# Mutating a minibinder against bacterial FliL

The starting design is a 63-residue minibinder that lays two helices against the bacterial flagellar protein FliL.

Starting binder: SQETLQALIDAKIVVSMHRKFVERLHKKDPDDPYIIEPLDFTIKLEKKLKILIIQEEINIANN

FliL target: MPFWKKIILWGGLALSLYIAMSYHFIYFGWPNIKILKKSELTLSYTFFSAQGKTNRVILAIDPLRKDGIADILVEVGRMSEEQKEAILEMYEEDSN

Here is the predicted structure of the unmutated complex.
């Protein structure tokens, strides 16, 4: 019994941190939560709320934009495919 | 940097959630050393993360 508890409690913490490093959990209002895979293992922007933010504010956040949050914004109906292309092209030119 | 601050905040959220889970287990079995040890670790880690968040907020404000 003691070894089993040790594995679960310490392993549970390690697993939780690994999941937090691997995914963005994007809140659009209960129960609307979307999961976006991170392109790199990082703890930044694991928990992000899209409520009360415009699409332009959201897409100005480099890690979220680079990880593909624009596709999530289209999926949830906040942005058209054409609007996505226009905004992302703007950042492509700034990056170059 | 803002990205570092967000990482610290998100780390603290995860550690805090785990601490609360371990605290519930501790209340059911207060003398179990296999619960006490990770509880103490998560409390100490959460306190350290609070300090690091404040330090990073100051760093951002000064730059």

Binder helix 1 runs from FliL's L43–F47 loop and strand to a target helix bearing L9, L13, S16 and L17. Binder helix 2 covers FliL's K6, L9, W10 and L13, while D29 and D32 in the connecting loop form salt bridges with target K5. Every structure and effect described here is predicted by a model, not measured.

Each round mutates the incumbent, meaning the best binder so far.

## Round 1: D10S/Y34D

Binder D10 hydrogen-bonds to FliL's backbone at Y45 and T46, and Y34 rests on target P2 and K6. The D10S/Y34D form is predicted to perform better than the start and becomes the incumbent.

S10 bonds to the target backbone at L43 and T46, D34 meets target M1 and K6, and binder E3 gains a backbone hydrogen bond to target S44. Serine may fit the loop better, and aspartate may suit the nearby lysines, but their contributions cannot be separated.

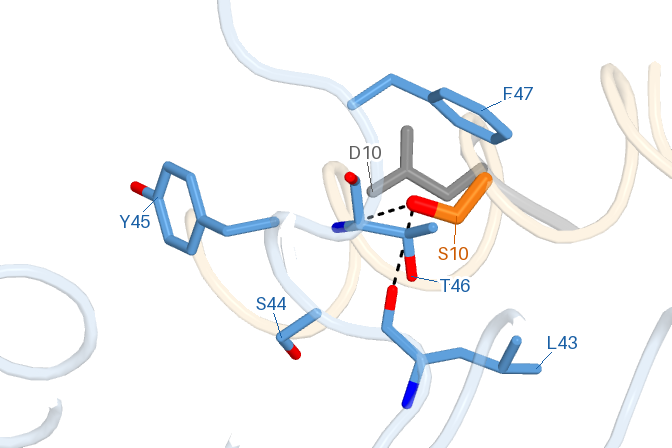
D10S beside FliL L43–F47, with the old side chain gray, the new one orange and target residues blue. In every panel, a dashed line is a polar contact in that particular model; a bond that most other predictions lack is treated as absent in the text.

## Round 2: V14F/P38Y

V14 sits against FliL's S16, L17 and F47, and P38 against its L9 and W10. Versus the incumbent, V14F/P38Y is predicted to bind far worse.

Both rings reach target L13, but binder positions 10 and 14 lose target F47, and H18 loses its hydrogen bond. The added bulk plausibly displaces helix 1.

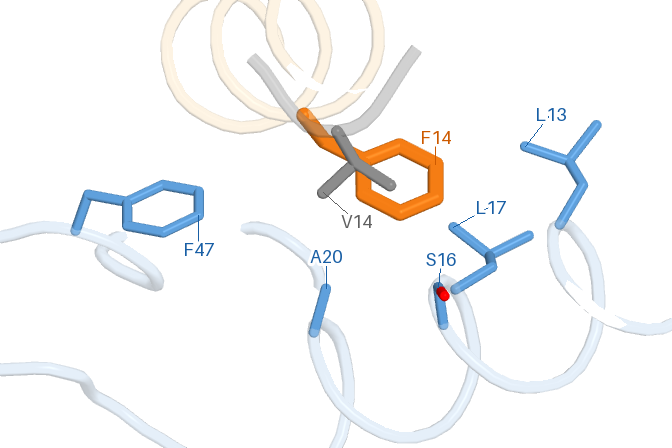
V14F among FliL L13, S16, L17 and F47.

## Round 3: V14L/D32G

V14 links FliL's helix to its F47, while D32 pairs with target K5. For this binder, V14L/D32G is expected to hinder binding severely.

The model cannot place the variant reliably, so there are no contacts to interpret. Crowding by leucine and removal of the charge are both possible causes.

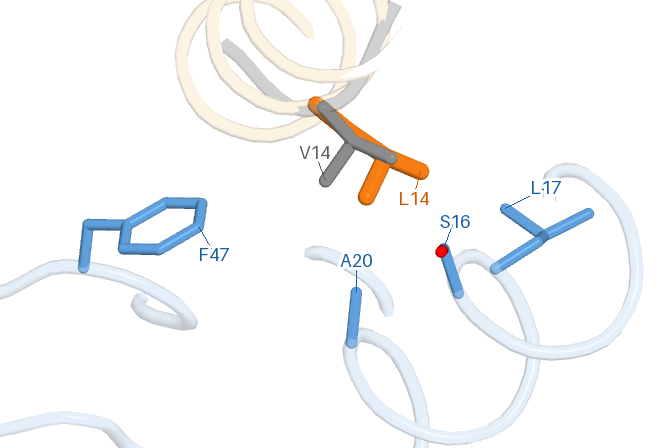
V14L with FliL S16, L17, A20 and F47.

## Round 4: Q6Y/P33T

Q6 leans on target Y45, and P33 has no consistent partner. The Q6Y/P33T variant is predicted to lose much of its affinity.

Y6 still meets Y45, but S10's bond to target T46 disappears, as do contacts with target P63 and W10. Either the larger ring or the loss of proline early in helix 2 could shift the binder.

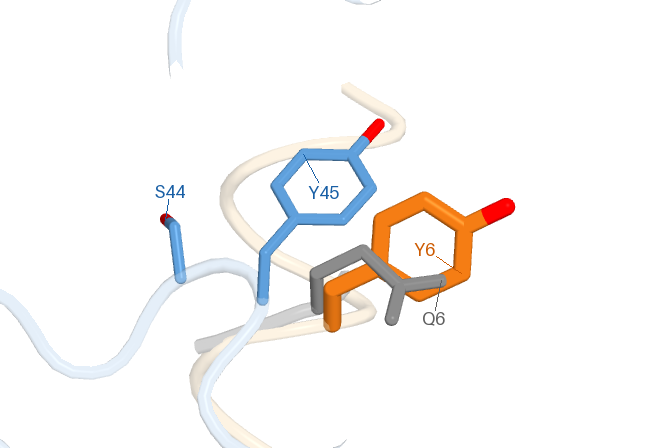
Q6Y beside FliL S44 and Y45.

## Round 5: H18Q/F41S

H18 hydrogen-bonds to FliL's L9 backbone and touches its G12 and L13, while F41 covers target W10 and L13. Computationally, H18Q/F41S binds very unfavorably compared with the incumbent.

Q18 keeps the hydrogen bond but packs less, and S41 loses L13. Reduced coverage of this hydrophobic helix probably outweighs a new salt bridge from E37 to target K6.

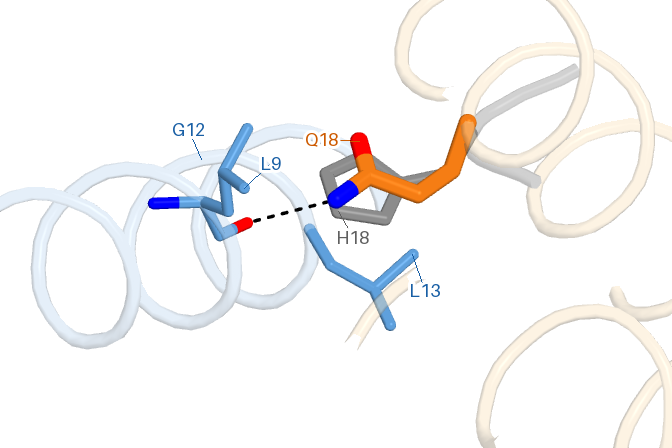
H18Q against FliL L9, G12 and L13.

## Round 6: D34T/F41W

D34 touches FliL's M1 and K6, and F41 its W10 and L13. Against the target, the D34T/F41W form is modelled to perform worse than the incumbent.

T34 trades K6 for target P2. W41 keeps both partners, but E37 leaves target W10 and H18 leaves target G12. The lost charge or an oversized indole could be responsible.

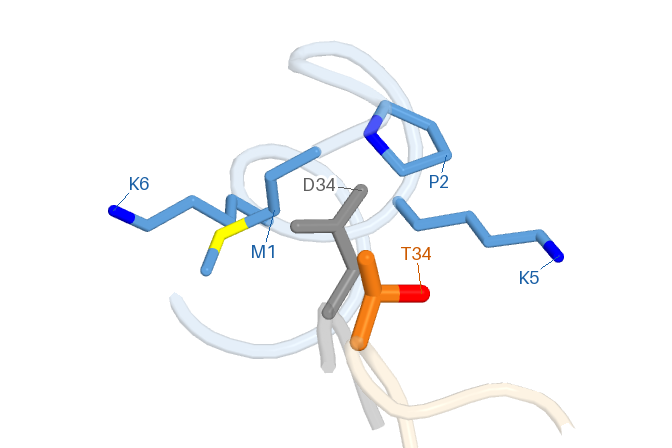
D34T near FliL M1, P2, K5 and K6.

## Round 7: Q2M/P38F

Q2 only grazes target Y45, and P38 lies on target L9 and W10. Versus the incumbent, Q2M/P38F is predicted to bind about equally well, and it is not kept.

M2 remains peripheral. F38 reaches target L13 as F41 loses it, suggesting that packing is merely redistributed.

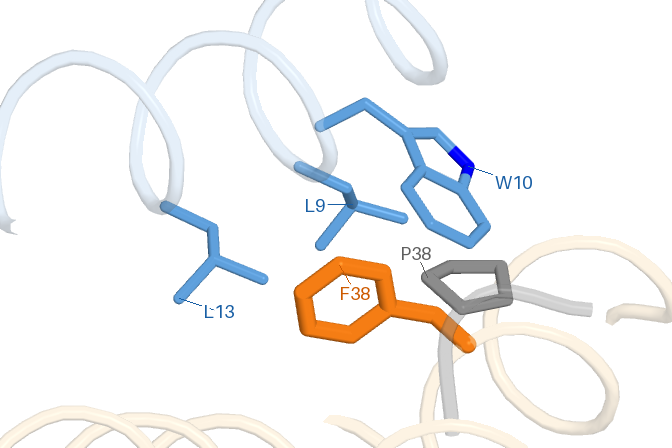
P38F against FliL L9, W10 and L13.

## Round 8: E3Y/T42I

E3 makes a backbone hydrogen bond to target S44 and touches target P63, while binder T42 brushes target L13. E3Y/T42I is computed to be roughly binding-neutral, so the incumbent stays.

Y3 retains those contacts and adds a hydrogen bond to FliL's own T42; binder I42 stays marginal. Any gain may be offset by helix 2 losing contacts with target W10 and L13.

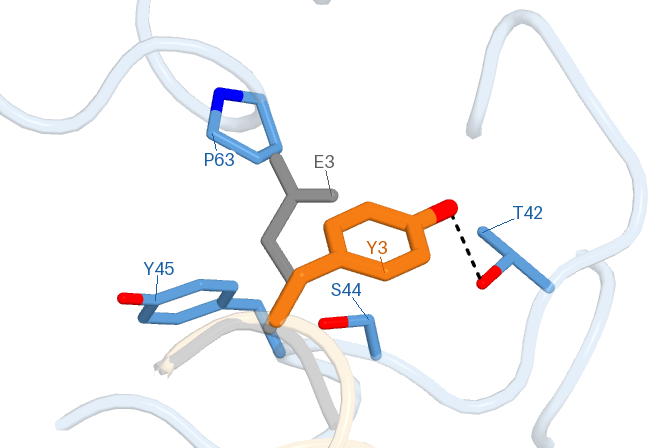
E3Y with FliL T42, S44, Y45 and P63.

## Round 9: D34A/F41V

D34 borders target M1 and K6, and F41 spans target W10 and L13. The D34A/F41V variant is expected to lose affinity.

A34 moves to target P2 and K5, and V41 falls short of L13. E37 gains a salt bridge to target K6, apparently too little to replace the missing ring, the missing charge or both.

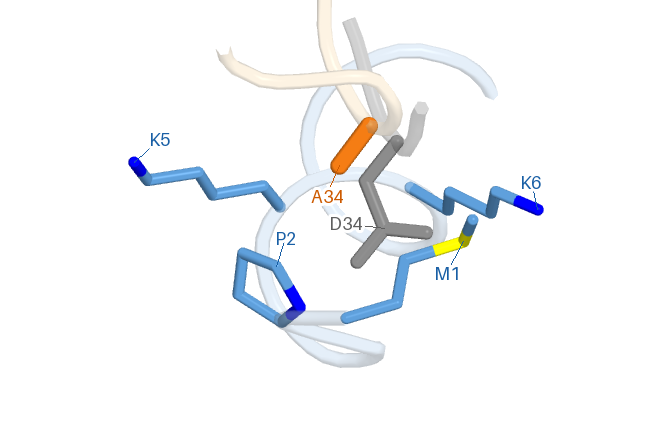
D34A near FliL M1, P2, K5 and K6.

## Round 10: H18D/P38L

H18 bonds to FliL's L9 backbone, and P38 contacts its L9 and W10. Computationally, H18D/P38L binds comparably to the incumbent and is not carried forward.

D18 hydrogen-bonds to target S16 instead, L38 keeps proline's partners, and D34 gains a salt bridge with target K6. These may balance the packing lost with histidine.

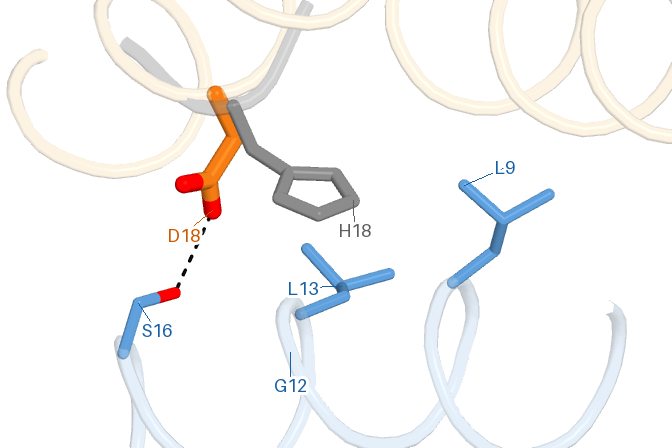
H18D beside FliL L9, G12, L13 and S16.

## Round 11: H18K/D40S

H18 nestles against target L9, G12 and L13, whereas D40 makes no lasting contact. The H18K/D40S form is predicted to perform far worse than the incumbent.

K18 keeps the backbone bond but loses G12, and E37 leaves target W10. These modest changes hardly explain the drop, though a positive charge may be unwelcome on this lysine-bearing helix.

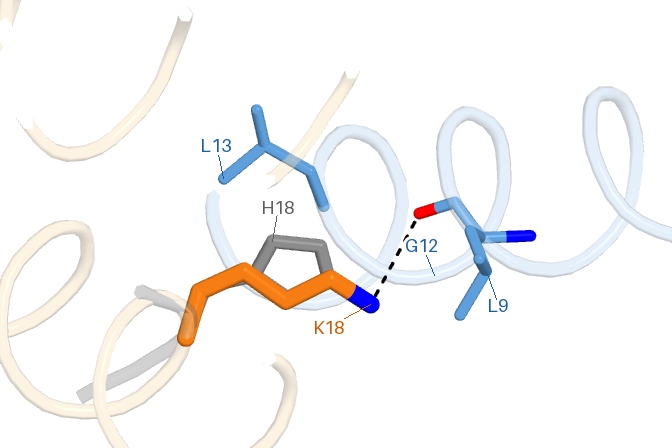
H18K against FliL L9, G12 and L13.

## Round 12: E37H/F41Q

E37 and F41 both touch target W10, with F41 also reaching L13. Versus the incumbent, E37H/F41Q binds worse in the prediction.

H37 has no stable partner, Q41 loses L13, and D29's salt bridge to target K5 breaks. A polar amide is probably a poor substitute for phenylalanine on this greasy patch.

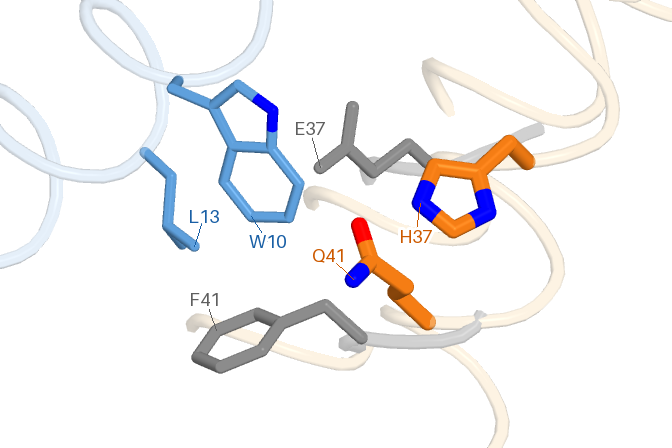
F41Q and E37H beside FliL W10 and L13.

## Round 13: S10V/L25Y

S10 bonds to FliL's backbone at L43 and T46, and L25 skims target L9. For this binder, S10V/L25Y is predicted to hinder binding greatly.

Y25 now rests on L9, but V10 loses the hydrogen bonds, and E3 loses target S44 and P63. Valine lacks a hydroxyl, which likely loosens the hold on the loop.

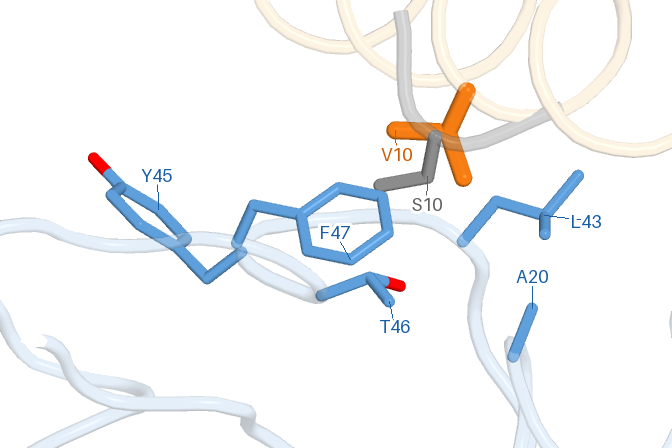
S10V among FliL L43, Y45, T46 and F47.

## Round 14: Q6W/T42W

Q6 contacts target Y45, and binder T42 lies at the edge of target L13. The Q6W/T42W variant is expected to suffer a large loss of affinity.

No dependable bound arrangement emerges. The tryptophans may be too large to accommodate, but no contacts are available to confirm that.

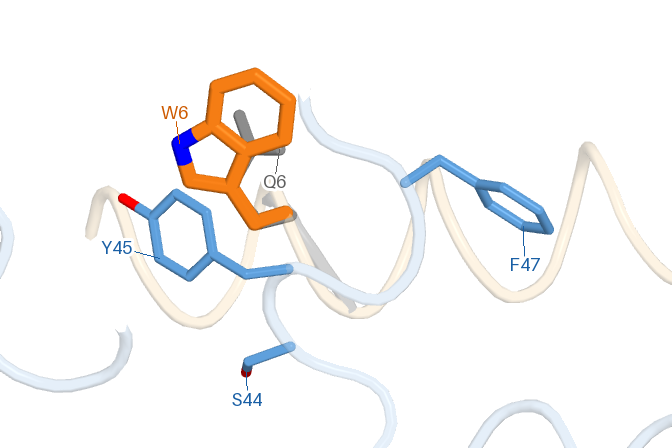
Q6W, overlaid on the earlier design's pose, near FliL S44, Y45 and F47.

## Round 15: Q2M/P38L

Q2 scarcely reaches target Y45, and P38 sits on target L9 and W10. Computationally, Q2M/P38L binds favorably compared with the incumbent and replaces it.

The partners of both positions are unchanged, so contacts alone do not explain the gain. Round 7 differs only in having F38, which points to leucine fitting better than phenylalanine, perhaps because F41 stays on target L13. M2's contribution is not isolated.

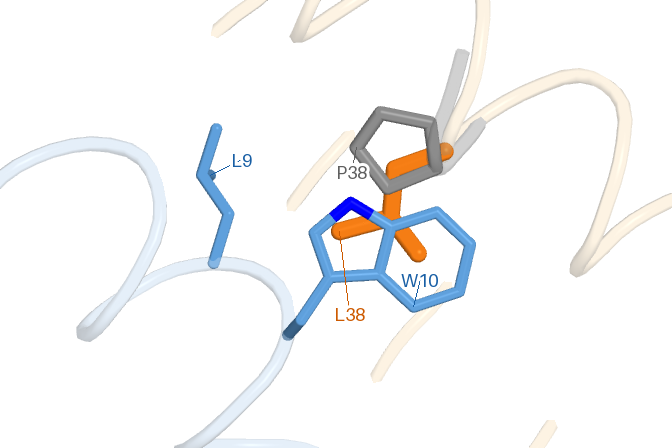
P38L against FliL L9 and W10.

## Round 16: S10L/L38I

S10 holds FliL's backbone at L43 and T46, and L38 covers its L9 and W10. Against the target, the S10L/L38I form is predicted to perform far worse than the incumbent.

I38 keeps the same partners, but L10 loses the hydrogen bonds, and other helix 1 residues let go of target Y45, F47 and P63. The resemblance to round 13 makes position 10 the likelier cause.

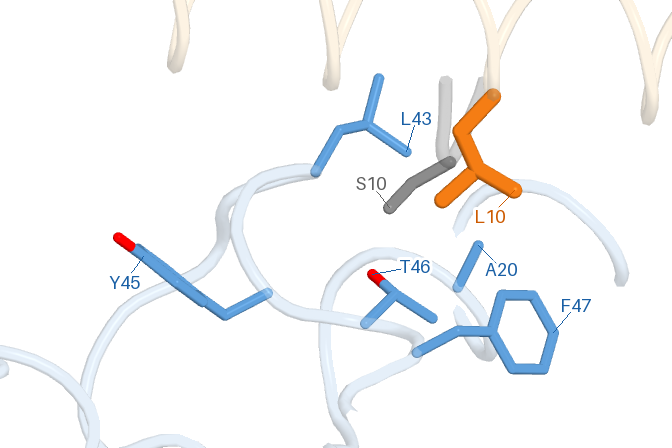
S10L among FliL L43, Y45, T46 and F47.

## What FliL wants from a binder

The best design comes from round 15. It carries Q2M/D10S/Y34D/P38L and is predicted to bind far better than the start, with a confidently modelled interface.

Final binder: SMETLQALISAKIVVSMHRKFVERLHKKDPDDPDIIELLDFTIKLEKKLKILIIQEEINIANN

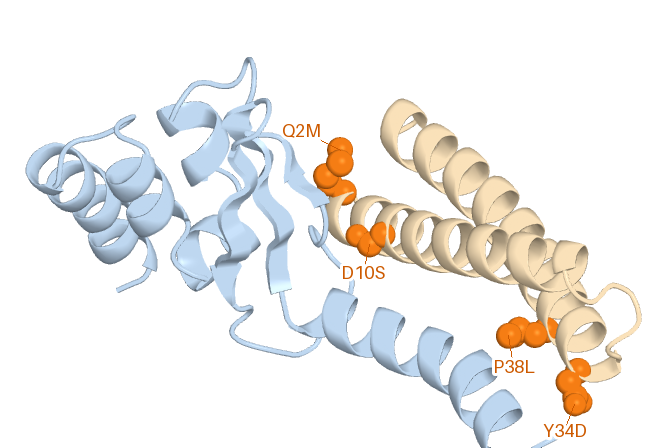
The final complex, with FliL pale blue, the binder pale orange and the Q2M/D10S/Y34D/P38L side chains as orange spheres.

On binder helix 1, the predictions favor a small hydrogen-bonding residue at 10 for FliL's loop backbone, and compact V14 beside target F47. H18 suits the target helix, though aspartate is tolerated alongside L38.

On helix 2, they favor L38 and F41 over FliL's hydrophobic L9, W10 and L13. Acidic binder residues at 29, 32 and 34 complement target K5 and K6.

The predictions disfavor variants with hydrophobic replacements at binder position 10, added bulk at 6 or 14, lysine at 18, or any tested substitute for F41. Because the mutations come in pairs, each of these warnings remains an inference.